# Shaping a minibinder against a MobA-like NTP transferase domain

A leucine on a loop, with glycine and polar residues close by, offers a distinctive hydrophobic foothold on the target, a MobA-like NTP transferase domain-containing protein from Aeromicrobium.

Target sequence: MIDAVVLAGGRGTRLGGRDKASIEIEGESLLRRAVDGARSAGCRDIVVVGPPRDEWKGIIQVREKPAYGGPVAALAAAIEHLEGDEVLLLAVDLRHAALVARHLVSLPSPRIGTVLVDGSGAEQWLASRWRTAELRGSLLGDHRDQALRRVLGVLEPQRVPVGDEVVRDIDTPADLETR

Starting minibinder, 94 residues: MKSREELEREIRRKIADLKREIYERYPEARKGVYKRPVEYAIKNMFLGNIENLKRQGYTLDEAFEIAKRLFKEAGFKVDEEDLRKAAERLYASQ

A model of the two together, with the target as the first chain:
Amino acid sequence: MIDAVVLAGGRGTRLGGRDKASIEIEGESLLRRAVDGARSAGCRDIVVVGPPRDEWKGIIQVREKPAYGGPVAALAAAIEHLEGDEVLLLAVDLRHAALVARHLVSLPSPRIGTVLVDGSGAEQWLASRWRTAELRGSLLGDHRDQALRRVLGVLEPQRVPVGDEVVRDIDTPADLETR
Amino acid sequence: MKSREELEREIRRKIADLKREIYERYPEARKGVYKRPVEYAIKNMFLGNIENLKRQGYTLDEAFEIAKRLFKEAGFKVDEEDLRKAAERLYASQ
């Protein structure tokens, strides 16, 4: 059973004065696309971390304490709500969240975890799949001031290359104008 | 803060909190039997303390000896060779 965590609330989640999670592509917000993408890929429990938003059935909304504590704090808050053996980590700003989720689920179950890697070799830590128990261990203790790559990297996940378009995120207004 | 005494006090609190969390979830760790999640937790906290000490201006050797001493003081077994190599990589990265 695979769950999902959608990280939707960092200070860098604004674009042109708008909350990135609320930006729409073809009539659906990025947050809706991420949640629906995870659901359609077969994820059971979906945890959204960020500011409170309108409720959807079948999702769990949480907030790290204190708010804006960074992605590690956000993940630590979310992991407490997971019951599945595995979890996807998804950034809300992925342009193709459903494709990312489907791709991750199609891979063999990892012994520890899998991180997608773009064409430049950069690990996409918020396009990744993990054994929940292994991930939970790396999050014990206070790591809120640490980079996500540092905390997750100690697990030495498998690296799986994908095309740049699969993991493209929305960072600039121009990114909204491409497919 | 800036003083070594204040830094070490802060590190001791973090290690004590980690120890409590580990023993609650993995009680066999009290006997020195470390499952893989416990090893990850210890390594993450150790390296997080090394990064903090590096930011405070400590050399690799100074930071490593402080962290090692405080983890051993708390009763943790540490894989010194593995942790030293990881700390070396930390200092080599900018």

That leucine is target L140, initially surrounded by binder L18, E21, Y26 and A41. Each variant mutates the binder and is compared with the reference, the best design up to that point. All structures and all effects on binding are computed, not measured.

## Y40D

Q: Would ordering Y40D give me a better binder than I have now?

A: No, it is predicted to be worse. Y40, on binder helix 3, hydrogen-bonds to target E134 and rests against E134, S138 and L155. With aspartate, the binder cannot be placed reliably. Losing the ring and bringing a negative charge near E134 are both plausible causes.

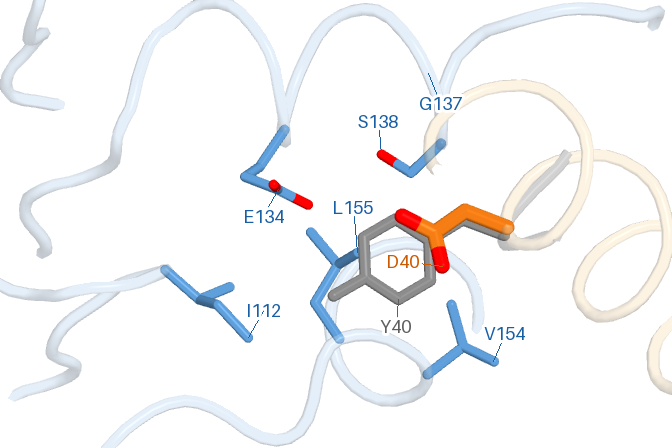
Y40D, with the old side chain gray, the new one orange and target residues, including E134, S138 and L155, blue. Each close-up shows one of several predicted models, with close polar atoms joined by dashes; some don't hold up in repeat predictions, and the text doesn't count them.

## L90I

Q: How does L90I alter the way the binder recognises the target?

A: Predicted recognition is about the same, so the reference keeps leucine. L90, on binder helix 5, lies against target R150, whereas isoleucine makes no lasting contact. Binder N44 meanwhile gains contact with target V151. The touch on R150 seems to be minor or easily offset.

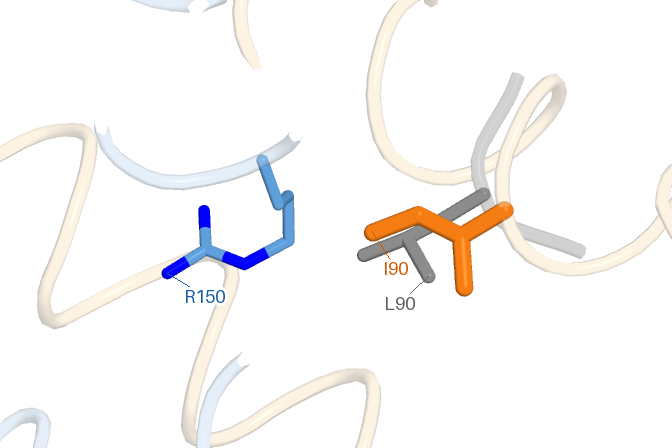
L90I beside target R150.

## Y40H

Q: Does Y40H impair binding to the target?

A: No, it improves predicted binding and becomes the reference. Histidine keeps the hydrogen bond to target E134 and the packing against E134 and L155, but leaves S138. Binder P37 now meets target A133, while binder N44 trades its hydrogen bond to the target V151 backbone for bonds to S138 and R150. The smaller ring may let helix 3 settle differently.

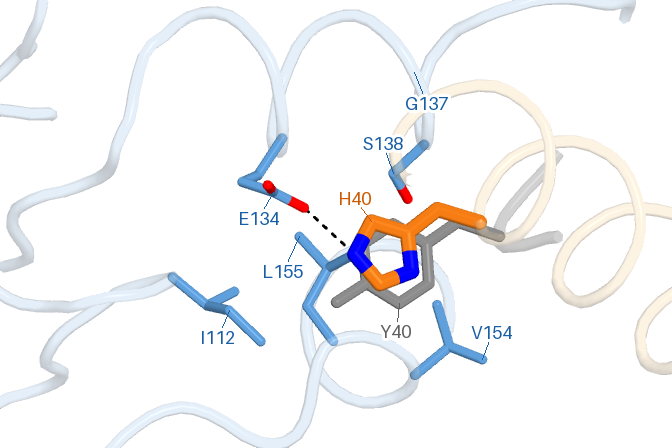
Y40H among target E134, S138 and L155.

## A41T

Q: Does A41T improve complementarity at the interface?

A: No, modelled binding worsens. A41, on binder helix 3, sits against target L140. Threonine instead touches S138 and hydrogen-bonds to H143 and the backbones of S138 and L140. Binder P37 shifts from target A133 to E134 and G137, and binder L90 meets target R150.

However, binder H40 and N44 lose hydrogen bonds to target E134 and S138, respectively. A larger residue here probably disturbs its neighbours by more than its new bonds repay.

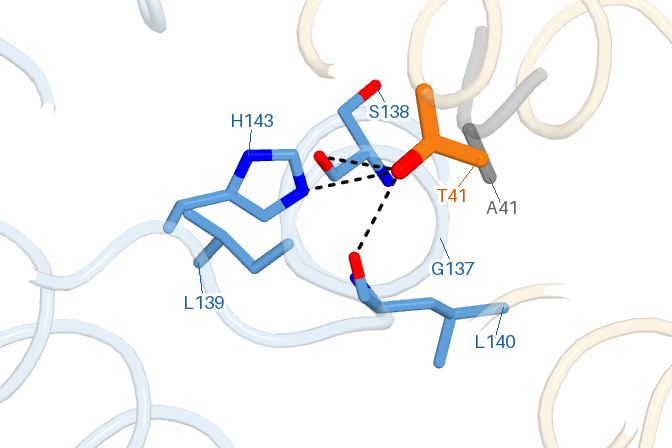
A41T near target S138, L140 and H143.

## N44A

Q: Would ordering N44A give me a better binder than the reference?

A: Yes, a better binder is predicted, and N44A is carried forward. The asparagine, on helix 3, hydrogen-bonds to target S138 and R150 and touches H143 and V154. Alanine keeps only the V154 contact, and binder P37 leaves target A133.

Yet target D142 gains a salt bridge with binder R13 and packing from binder K14 and M45. A smaller residue may let this target loop come closer, while avoiding the cost of stripping water from an amide.

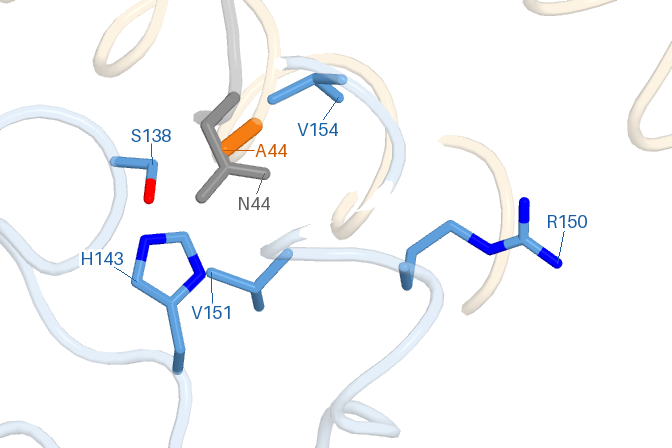
N44A among target S138, H143, R150 and V154.

## L18Y/L47V

Q: How does L18Y/L47V alter recognition of the target?

A: Predicted recognition becomes far worse. On binder helix 1, L18 touches target L140, whereas tyrosine meets G141. On helix 3, L47 only grazes target R150 and V154, whereas valine settles against V154.

Binder H40, A41 and K43 gain contacts, but binder R13 and K14 lose their salt bridges to target D142 and D145, and K14 leaves D142. The bulky tyrosine may displace the loop, though neither mutation is tested alone.

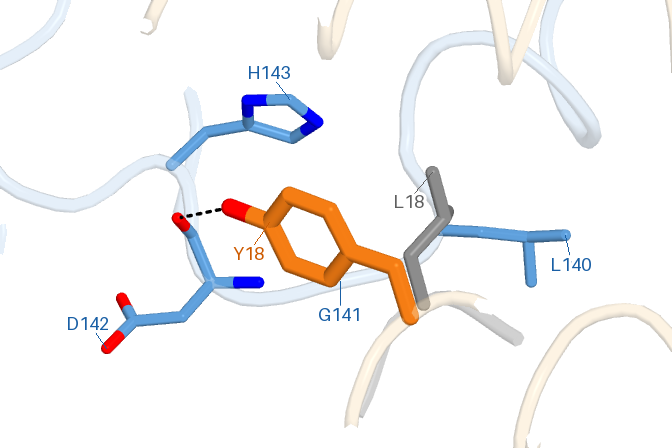
L18Y beside target L140, G141 and D142.

## A41R

Q: Does A41R impair binding to the target?

A: Yes, predicted binding is severely impaired. Alanine's methyl group fits against target L140, and with arginine no dependable arrangement of the complex emerges. Together with A41T, this suggests there is little room at position 41.

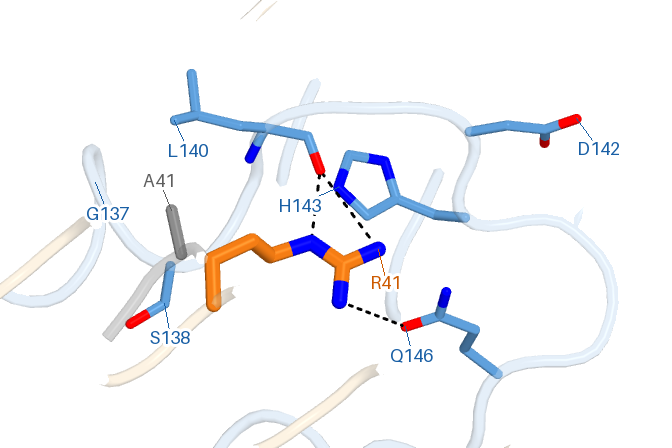
A41R near target G137, S138, L140 and H143.

## Y23F/H40Y

Q: Does Y23F/H40Y improve complementarity at the interface?

A: Yes, computed binding improves, and both mutations join the reference. Position 23, on binder helix 1, has no persistent target contact with either residue. H40 by now touches only target L155, while the restored tyrosine spans I112, E134 and L155. Binder P37 and L47 also pick up target A133 and V154, respectively.

Histidine's earlier advantage came with N44 present, so the preferred ring may depend on its neighbours. The gain cannot be assigned to H40Y alone, since Y23F may contribute too.

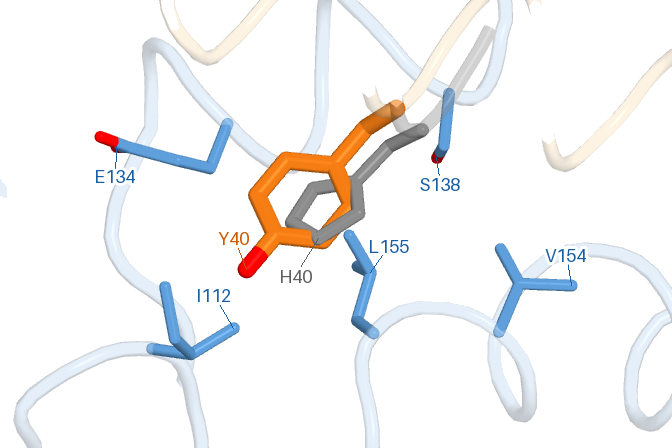
H40Y among target I112, E134 and L155.

## Y26R

Q: Would ordering Y26R give me a better binder than I have now?

A: No, it is expected to be much worse. Y26, in a binder loop, only brushes target L140, yet the arginine variant has no trustworthy placement on the target. So light a contact hardly explains the drop. The ring may support the binder's own fold, or a charge may be unwelcome beside the leucine.

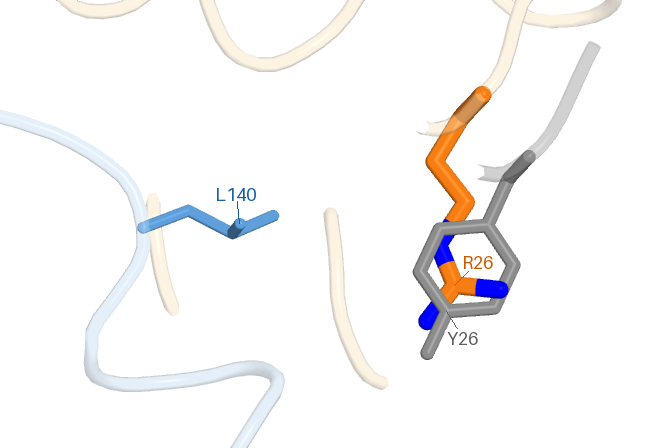
Y26R beside target L140.

## Y40G

Q: How does Y40G alter the way the binder recognises the target?

A: Modelled recognition worsens. Tyrosine covers target I112, E134 and L155, while glycine merely skims S138, V154 and L155. Binder M45 also loses target D142. As with Y40D, the likely cost is the missing ring, and glycine may loosen helix 3 as well.

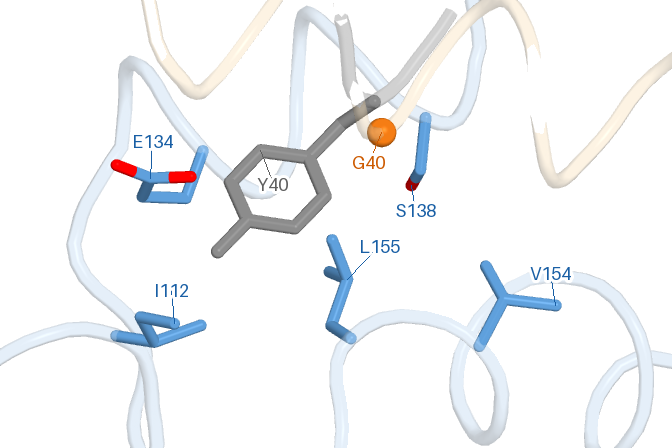
Y40G among target I112, E134, V154 and L155.

## K43I

Q: Does K43I impair binding to the target?

A: Yes, predicted binding falls sharply. K43, on binder helix 3, lies along target V154 and forms a salt bridge with E156. Isoleucine keeps the V154 contact but cannot pair with the acid, and binder L47 loses V154. Hydrophobic contact alone appears insufficient here.

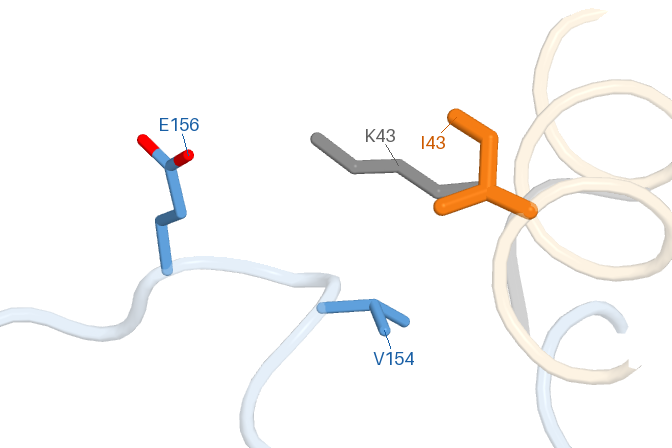
K43I beside target V154 and E156.

## K43E

Q: Does K43E improve complementarity at the interface?

A: No, computed binding is far worse. Glutamate still touches target V154, but the salt bridge to E156 is gone. Binder R36, M45 and L47 also lose their packing against target E134, D142 and V154, respectively. Both replacements of K43 keep V154 and fare badly, which points to the positive charge as the important feature.

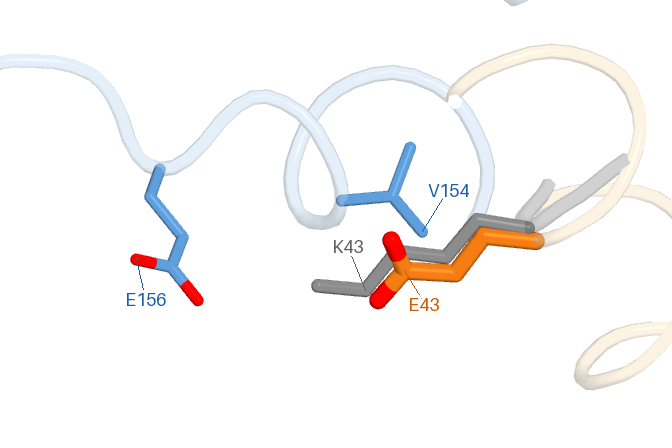
K43E beside target V154 and E156.

## M45K

Q: Would ordering M45K give me a better binder than the reference?

A: No, the prediction is a far worse binder. M45, on helix 3, nestles against target G141, D142 and H143. Lysine exchanges that packing for a hydrogen bond to the D142 backbone. Binder R25, P37 and Y40 lose their packing against target R136, A133 and I112, respectively. Despite the nearby acid, this spot seems to reward a close, uncharged fit.

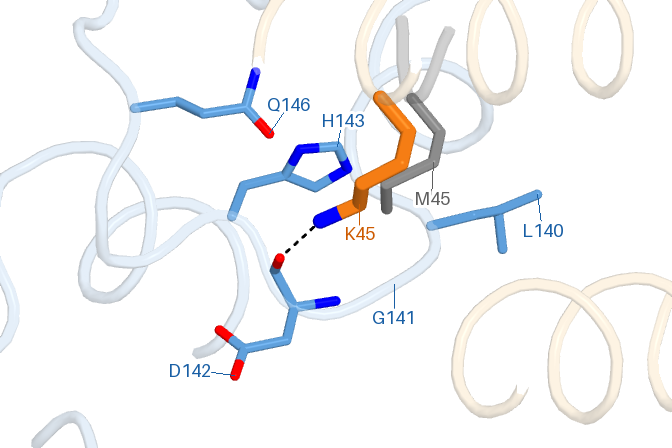
M45K near target G141, D142 and H143.

## K54R

Q: How does K54R alter recognition of the target?

A: Predicted recognition improves, and K54R enters the reference. Neither lysine nor arginine at this helix 3 position stays in contact with the target, so the contacts do not explain the gain. Arginine keeps the positive charge and might stabilise the binder's helix.

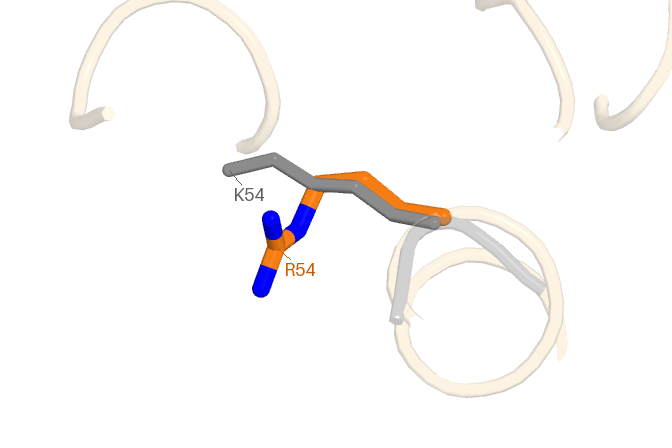
K54R, with no target residue close enough to be drawn.

## A41E

Q: Does A41E impair binding to the target?

A: Yes, binding is expected to suffer greatly. In the current reference, A41 is tucked against target G137 and L140, and with glutamate the binder's position becomes uncertain. Neutral, positive and negative replacements have all done worse, so size is the likeliest shared problem, perhaps aggravated by burying a charge.

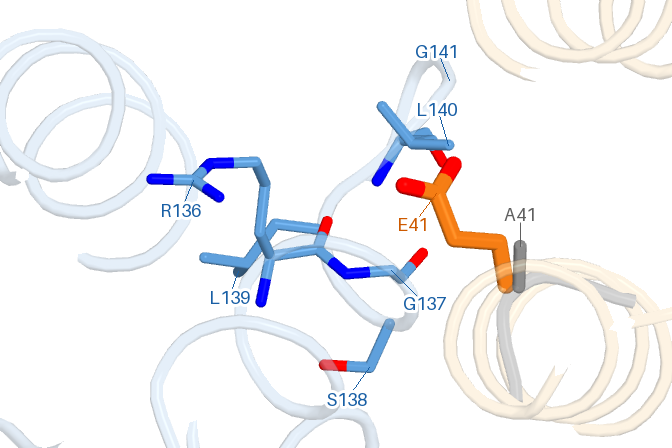
A41E, laid onto the earlier design's pose, near target G137, S138 and L140.

## R25E

Q: Does R25E improve complementarity at the interface?

A: No, predicted binding worsens. R25, on binder helix 1, leans against target R136 despite their like charges and forms a salt bridge with target E80. Glutamate might seem a natural partner for R136, but it makes only glancing contact with R136 and L140. Binder M45 also loses target D142, and binder R13 is no longer close to target R144. Arginine's reach and its pairing with E80 apparently outweigh the repulsion.

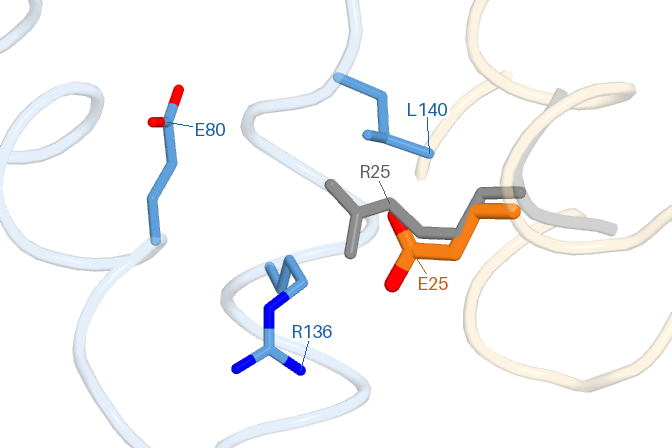
R25E near target E80, R136 and L140.

## M45F

Q: Would ordering M45F give me a better binder than I have now?

A: No, a much worse binder is predicted. Phenylalanine touches target G141, D142 and H143 just as methionine does, but binder R13 and K14 lose their salt bridges to target D142 and D145. R13 also parts from target R144. The rigid ring may hold the loop away from helix 1, where flexible methionine can adapt.

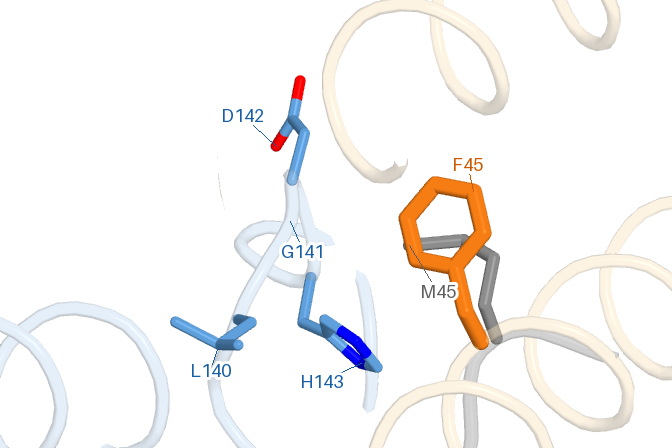
M45F near target G141, D142 and H143.

## The final design: Y23F/N44A/K54R

The best design overall is the reference established by K54R. It differs from the start by Y23F/N44A/K54R, with position 40 back at tyrosine. It is predicted to bind far better than the starting design, and its interface is modelled with confidence.

Final sequence: MKSREELEREIRRKIADLKREIFERYPEARKGVYKRPVEYAIKAMFLGNIENLRRQGYTLDEAFEIAKRLFKEAGFKVDEEDLRKAAERLYASQ

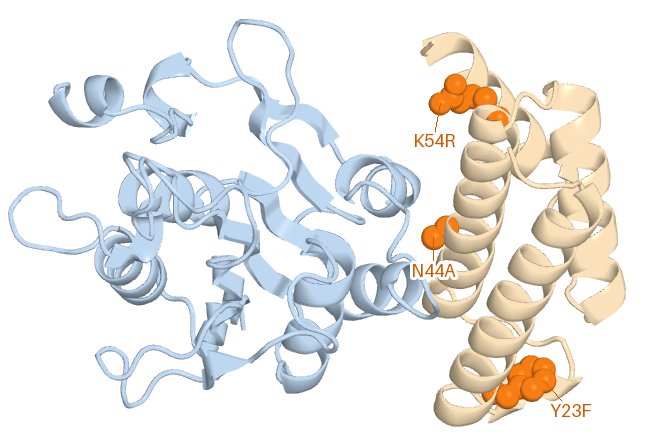
The whole final complex, with the target pale blue, the binder pale orange and the side chains of Y23F/N44A/K54R as orange spheres.

## What this target wants from a binder

The predictions favor a close fit along binder helix 3. That means alanine at 41, against target G137 and L140, and alanine at 44, against target S138 and V154. Position 40 does best with a ring, which as tyrosine covers target I112, E134 and L155. Position 45 suits a flexible, nonpolar methionine along target G141 to H143. From helix 1, binder L18 adds hydrophobic contact with target L140.

Around this core, the predictions favor long, positive side chains facing the target's acids. Binder K43 pairs with target E156 and binder R25 with target E80, both supported by single mutations. Binder R13 and K14 pair with target D142 and D145, though the evidence for them is indirect. Away from the interface, R54 is favored for reasons that remain unclear, and F23 is supported only in combination with H40Y.

The changes to avoid, by these predictions, are enlarging A41, removing the ring at 40, taking the positive charge from 25 or 43, putting lysine or phenylalanine at 45, and introducing Y26R or L18Y/L47V. A new hydrogen bond or a preserved local contact is not enough if the rest of the interface loses its fit.